The target is a bacterial thioesterase.

Target sequence: MDGPVMDLSSAPLTGWTGEVIPDWLDEFGHVNIAHYLTICDQANWAVWNALNAPETRMEDRGGQEYVIVENHVCYLDELRGGERVTVTTQLLAHDAKRMILFHEVWTGAGARAATNEAKFLAFDLEARRAATWRPRVAAALDSLAAAHAGLPRPAEAGRGVALSRRR

Starting binder sequence: GKKVYVYYQVFDPYNGSYNPEAKEKFEEKMEKFQKKLEKYNESQDEKDLEDAMDALQDAKDFAEENEVLYYIVLQYVP

Predicted starting complex, target first:
């Protein structure tokens, strides 16, 4: 939670950068496929903190967090221990209760190792129910959507993840 | 060809506000989806994938209309 809050004006976002750590590796020194989502989750936290800024502490967010309700993952290439990874993130869609983020996991050599299309639901922790985005987050999502409107749609997007069939 | 796998669960962090009949119906629709997905994984026919994804969307639409909270993971594996 410490450190600078991500700037939401970039298109796409750099959701996370870091090195592959040993805890993520299988016995062959490659990232276990389950941990591709762990890597993308680093970007999820960064985006969420930025959407809530300057209210980056849980107690300042009125009991609203997100839950992830859908993940679509395409595994494209292997990641090795110690490798420098960049996660880029774009907002594909949002409504009053949901958002869809699209992550690309990049190797230091500039290849895509995976994609992750994730659908999030606003969630009231105290009431234990789906919620609408509180006003600060809704406004930040509108701004983020505008900043990302010119980005090309990724080829992997829309493979079973959508806000709703009825549009 | 590519295989597609699904993991899902119904999210019930606290019990008591669920409609158990709606949960059961959603699970029946997910079973229909899973069978169609298995057919696609065997045939590799894109029409079978379309049929599976239609069934998945029907299950998700039902869940949204009936307040069944779910978590679904789809994995494309070469």
């Amino acid at each position: 939670m410490d450190g600078p809050v991500m700037d939401l004006s970039s298109a796409p976002l750099t959701g996370w950068t870091g090195e592959v750590i040993p805890d993520w590796l299988d016995e062959f020194g490659h990232v276990n496929i389950a941990h591709y989502l762990t890597i993308c989750d680093q970007a999820n936290w960064a985006v969420w903190n930025a959407l809530n800024a300057p209210e980056t502490r849980m107690e300042d967010r009125g009991g609203q967090e997100y839950v992830i309700v859908e993940n679509h993952v395409c595994y494209l290439d292997e990641l090795r221990g110690g490798e420098r990874v960049t996660v880029t993130t774009q907002l594909l869609a949002h409504d009053a209760k949901r958002m869809i983020l699209f992550h690309e996991v990049w190797t230091g050599a500039g290849a895509r190792a995976a994609t992750n299309e994730a659908k999030f639901l606003a969630f009231d922790l105290e009431a234990r129910r789906a919620a609408t985005w509180r006003p600060r987050v809704a406004a930040a999502l509108d701004s983020l959507a505008a900043a990302h409107a010119g980005l090309p749609r990724p080829a992997e997007a829309g493979r079973g993840v959508a806000l709703s069939r009825r549009r | 060809g590519k295989k597609v796998y699904v993991y899902y669960q119904v999210f019930d962090p606290y019990n008591g506000s669920y409609n158990p009949e709606a949960k059961e119906k959603f699970e029946e629709k997910m079973e229909k989806f899973q069978k169609k997905l298995e057919k696609y994984n065997e045939s590799q026919d894109e029409k079978d994938l379309e049929d599976a994804m239609d069934a998945l969307q029907d299950a998700k639409d039902f869940a949204e209309e009936n307040e069944v909270l779910y978590y679904i993971v789809l994995q494309y594996v070469p």

All structures, and whether binding rose or fell, were predicted by computation and not checked by measurement.

The starting binder served as the template for the first mutant, Ile72His. Ile72, in the binder's second strand, formed backbone hydrogen bonds with the backbone of target Val69 and Asn71. The substitution was predicted to be very harmful and was dropped. The mutant could not be placed reliably on the target. Histidine can make the same backbone bonds, so the side chain was the likely cause: β-branched, hydrophobic isoleucine may have held the strand in shape for pairing.

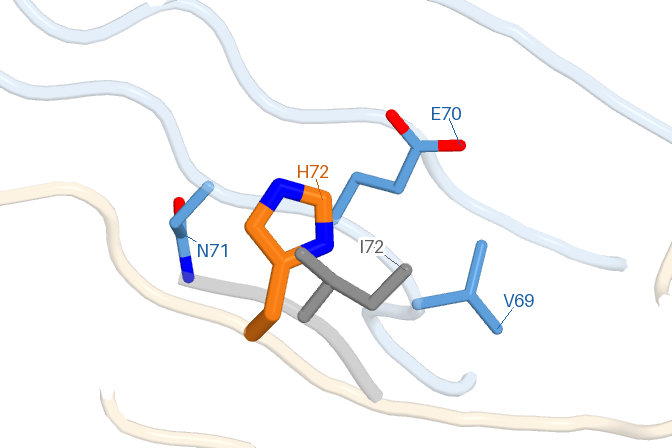
Ile72His near target Val69, Glu70 and Asn71, with the old side chain in gray, the new one in orange and target residues in blue. Each close-up shows one of several predicted models, with close polar atoms joined by dashes; the text counts only contacts that most of the models share.

Glu64Leu changed a residue of the binder's second helix that formed a salt bridge with target Arg98. The calculation strongly disfavored it, and the template was kept. No dependable binding mode emerged. Leucine cannot pair with a positive charge, which suggested that this basic part of the target needed an acidic partner.

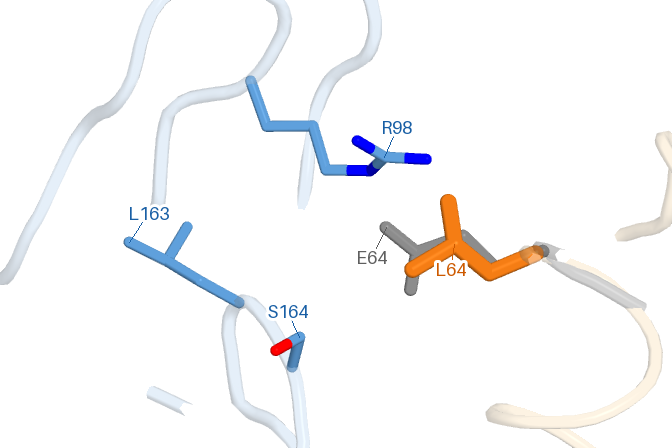
Glu64Leu, laid onto the template's pose, near target Arg98, Leu163 and Ser164.

Phe11Leu altered a binder loop residue that had no lasting contact with the target. This mutant was predicted to bind better and became the template. Leu11 only grazed target Val67. The smaller side chain may have fitted more easily beside that hydrophobic residue, but so light a contact hardly explained the gain.

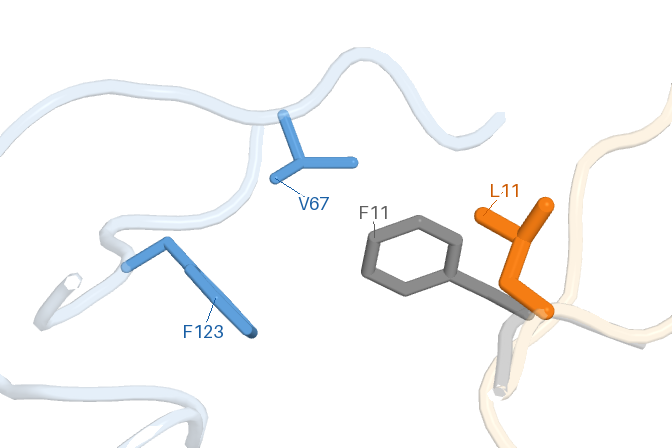
Phe11Leu with target Val67 and Phe123.

The next mutant combined Asp61Glu, Glu64Asp and Tyr70Gln. In the template's second helix, Asp61 formed a salt bridge with target Arg165, and Glu64 with target Arg98 and Lys119. On the binder's second strand, Tyr70 lay against target Val69 and Glu70 and hydrogen-bonded to the latter. The combination was predicted to diminish binding greatly and was discarded. Its placement on the target was uncertain. Both acids kept their charge but changed their reach, and an aromatic surface was lost; any of these could have been responsible.

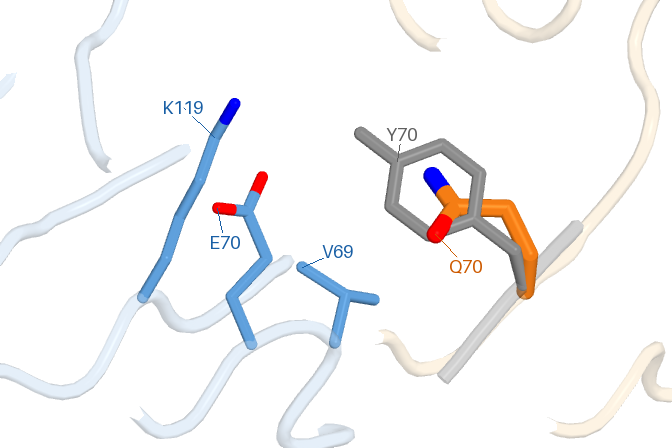
Tyr70Gln, laid onto the template's pose, near target Val69, Glu70 and Lys119.

Leu11Tyr, Gln34Lys and Gln75Asn were then made together. Binder Leu11 had brushed target Val67, Gln34 in the first helix had no persistent partner, and Gln75 in the second strand had rested against target Tyr75 and hydrogen-bonded to it. The calculation favored this mutant, and all three substitutions entered the template. Tyr11 formed a hydrogen bond to the backbone of target Ile68, Asn75 kept both interactions with target Tyr75, and Lys34 made no lasting contact. Binder Leu69 also settled against target Phe123. The added contacts may have helped, but no single substitution could be credited.

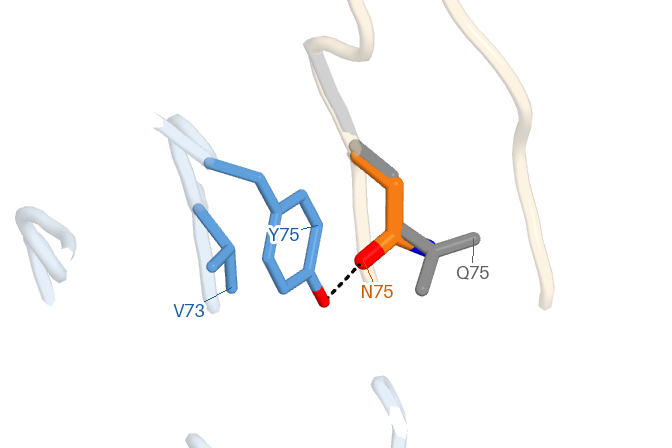
Gln75Asn with target Val73 and Tyr75.

Another mutant carried Tyr11Phe, Gly16Ala and Asn75Tyr. In the template, Tyr11 bonded to the backbone of target Ile68, the loop residue Gly16 had no regular contact, and Asn75 engaged target Tyr75. The mutant was predicted to bind far worse and was set aside. Phe11, lacking the hydroxyl, lost the backbone bond, and Ala16 just reached target Arg129. The binder's new Tyr75 no longer engaged target Tyr75 and only skimmed target Leu37 and Val73, while binder Val73 gained contact with Leu37. Lost hydrogen bonds, extra bulk on the strand and a less flexible loop were all plausible causes.

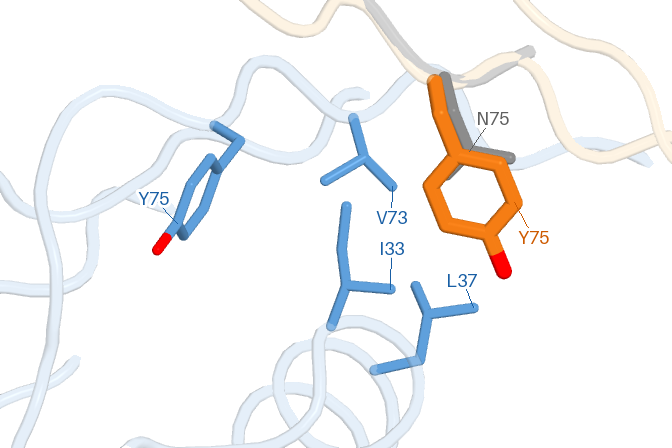
Asn75Tyr with target Ile33, Leu37, Val73 and Tyr75.

Tyr14Leu replaced a binder loop residue in light contact with target Arg128. It was predicted to be harmless but no improvement, so the template stood. Leu14 sat more fully against Arg128. The hydrocarbon stem of arginine can accept aromatic or aliphatic neighbors, which may be why the exchange mattered little.

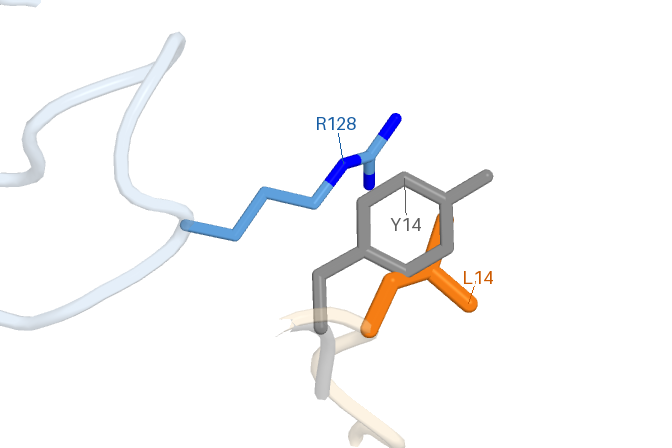
Tyr14Leu beside target Arg128.

Tyr11Asp changed the binder residue that hydrogen-bonded to the backbone of target Ile68. Predicted binding stayed about the same, and Tyr11 was retained. Asp11 had no stable contact and binder Tyr70 stopped leaning on target Glu70, but binder Tyr76 gained a hydrogen bond to target His72. Either the bond to Ile68 was worth little, or the new one made up for it.

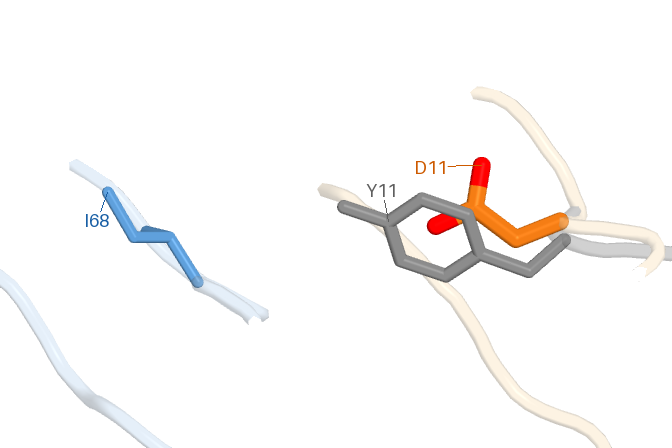
Tyr11Asp near target Ile68.

Asp61Leu returned to the binder's second helix, where Asp61 by now had no consistent target partner. The calculation was indifferent to it, and it was not adopted. Leu61 found no partner either, which probably explained the tolerance. Binder Lys2 was no longer near the like-charged target Arg159, without evident benefit.

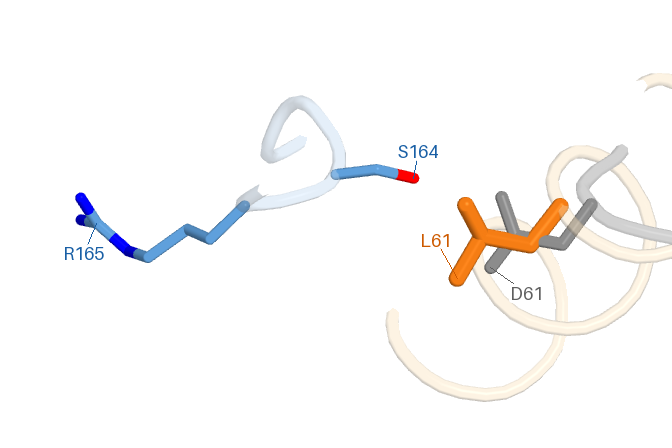
Asp61Leu near target Ser164 and Arg165.

Glu67Met altered a binder loop residue that made only glancing contact with target Arg129. It was predicted to diminish binding sharply, and Glu67 stayed. The calculation found no convincing arrangement of the complex. The slight original contact did not explain so large an effect, although longer-range attraction to the arginine or a role in shaping the loop might have.

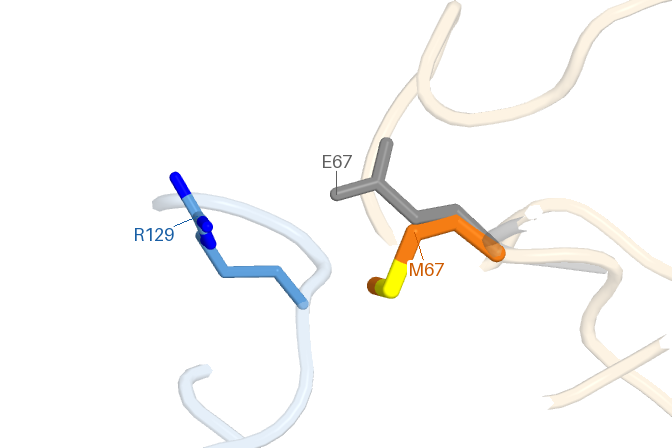
Glu67Met, laid onto the template's pose, near target Arg129.

Tyr14Ile again replaced the binder tyrosine that brushed target Arg128. It was predicted to be neutral, leaving the template unchanged. Like leucine, Ile14 nestled against Arg128, suggesting that several large hydrophobic side chains served about equally well there.

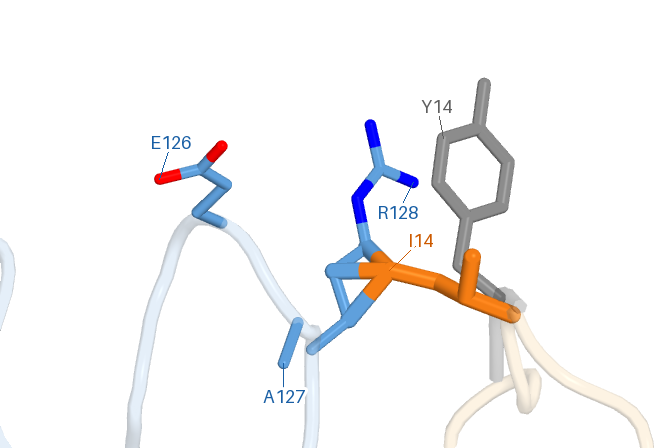
Tyr14Ile with target Glu126, Ala127 and Arg128.

Ser17Pro changed a binder loop residue with no sustained target contact. It was predicted to boost binding and was carried into the template. Pro17 did not engage the target either, but binder Tyr76 gained a hydrogen bond to target His72, and binder Lys2 was no longer close to target Arg159. Each shift had appeared separately before without a net gain, so the contacts gave no clear explanation. Proline restricts the backbone and may have steadied the loop in a useful shape.

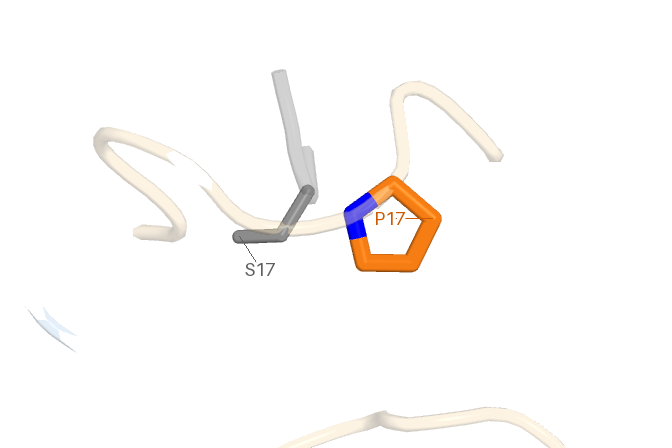
Ser17Pro, with no target residue close enough to be drawn.

Lys60Trp replaced a residue in the binder's second helix that lay along target Glu70, formed a salt bridge with it and hydrogen-bonded to the backbone of target Gly160. The substitution was heavily disfavored by the calculation and was rejected. No trustworthy complex was obtained. Tryptophan lacks lysine's charge and flexibility, so it probably gave up the salt bridge and crowded the site as well.

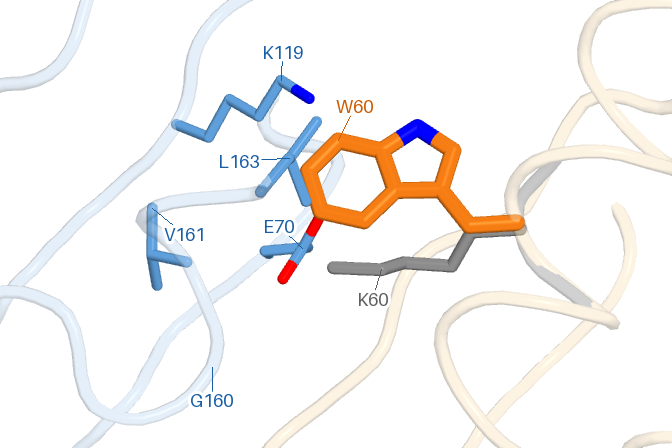
Lys60Trp, laid onto the template's pose, near target Glu70, Lys119, Gly160, Val161 and Leu163.

Lys2Ser, Tyr14Leu and Lys47Asp were tested together. Neither binder lysine, one in a loop and one in the second helix, held a target contact, while Tyr14 now rested on target Arg128. The mutant was predicted to bind about as well as the template, which was kept. Ser2 and Asp47 stayed off the interface, and Leu14 met Arg128 only lightly. These charges appeared to matter little, and position 14 again seemed permissive.

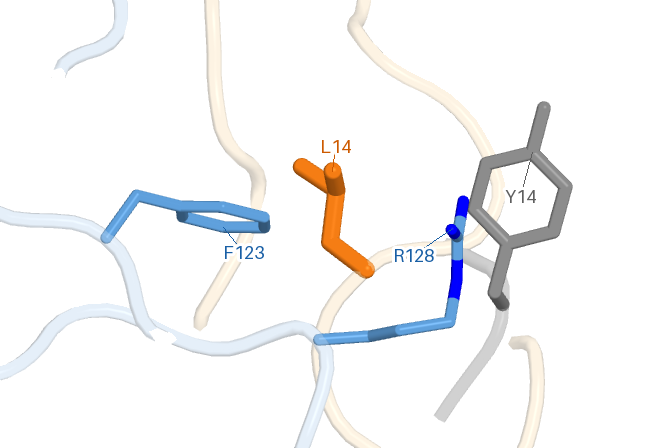
Tyr14Leu near target Phe123 and Arg128, with the template laid onto the mutant's pose.

Gly16Val added a side chain at a binder loop position that had no lasting target contact. It was predicted to be harmful, and glycine remained. Val16 pressed against target Arg128, while binder Tyr14 lost its contact there. Valine may have displaced the tyrosine or strained a loop conformation that suited glycine.

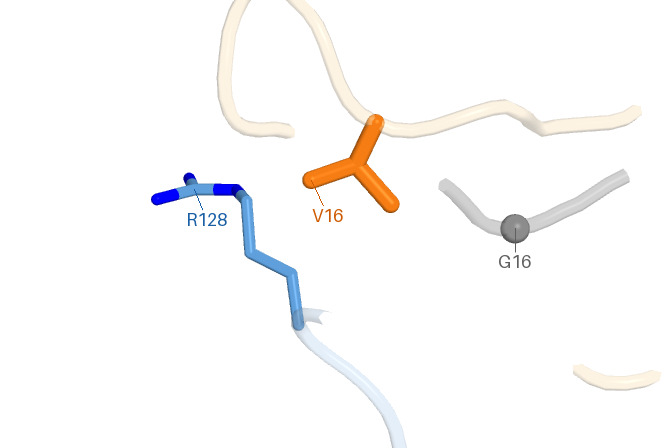
Gly16Val near target Arg128, with the template laid onto the mutant's pose.

The best design was therefore the template established by Ser17Pro, which differed from the start by Phe11Tyr, Ser17Pro, Gln34Lys and Gln75Asn. It was predicted to bind far better than the starting binder, and its interface was modelled with confidence.

Final binder sequence: GKKVYVYYQVYDPYNGPYNPEAKEKFEEKMEKFKKKLEKYNESQDEKDLEDAMDALQDAKDFAEENEVLYYIVLNYVP

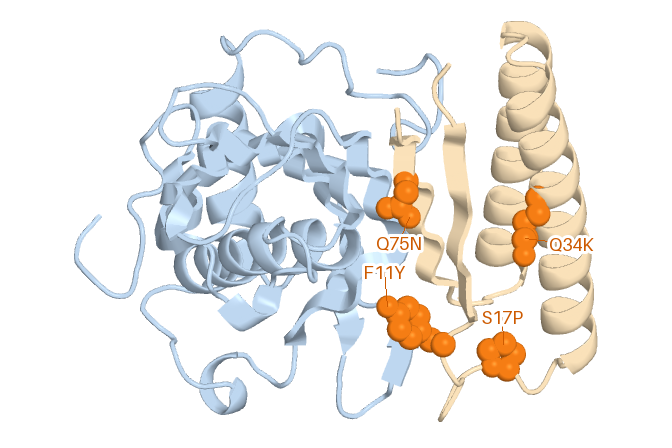
The final complex, with the target in pale blue, the binder in pale orange and side chains that differ from the start as orange spheres.

Overall, the predictions favored a binder strand paired with the target strand running from Val69 to Tyr75, through the backbones of binder Ile72, Leu74 and Tyr76. Isoleucine was much preferred to histidine at binder position 72. Hydrophobic and aromatic binder side chains surrounded this pairing: Leu69 on target Phe123, Tyr70 and Tyr71 around target Val69, and Tyr76 against target His72, Cys74 and Arg159. An amide at binder position 75 supplied a hydrogen bond to target Tyr75.

Beside the strand, the predictions favored complementary charges on the binder: Lys60 for target Glu70, Glu64 for target Lys119 or Arg98, and Glu67 near target Arg129. Hydrophobic replacement of any of these was strongly disfavored. Among the binder's loop positions, 11 accepted tyrosine or aspartate and did better with leucine than phenylalanine, while 14 accepted tyrosine, leucine or isoleucine against target Arg128. The calculation preferred glycine to valine at 16 and proline to serine at 17, suggesting that loop shape mattered there more than added contact.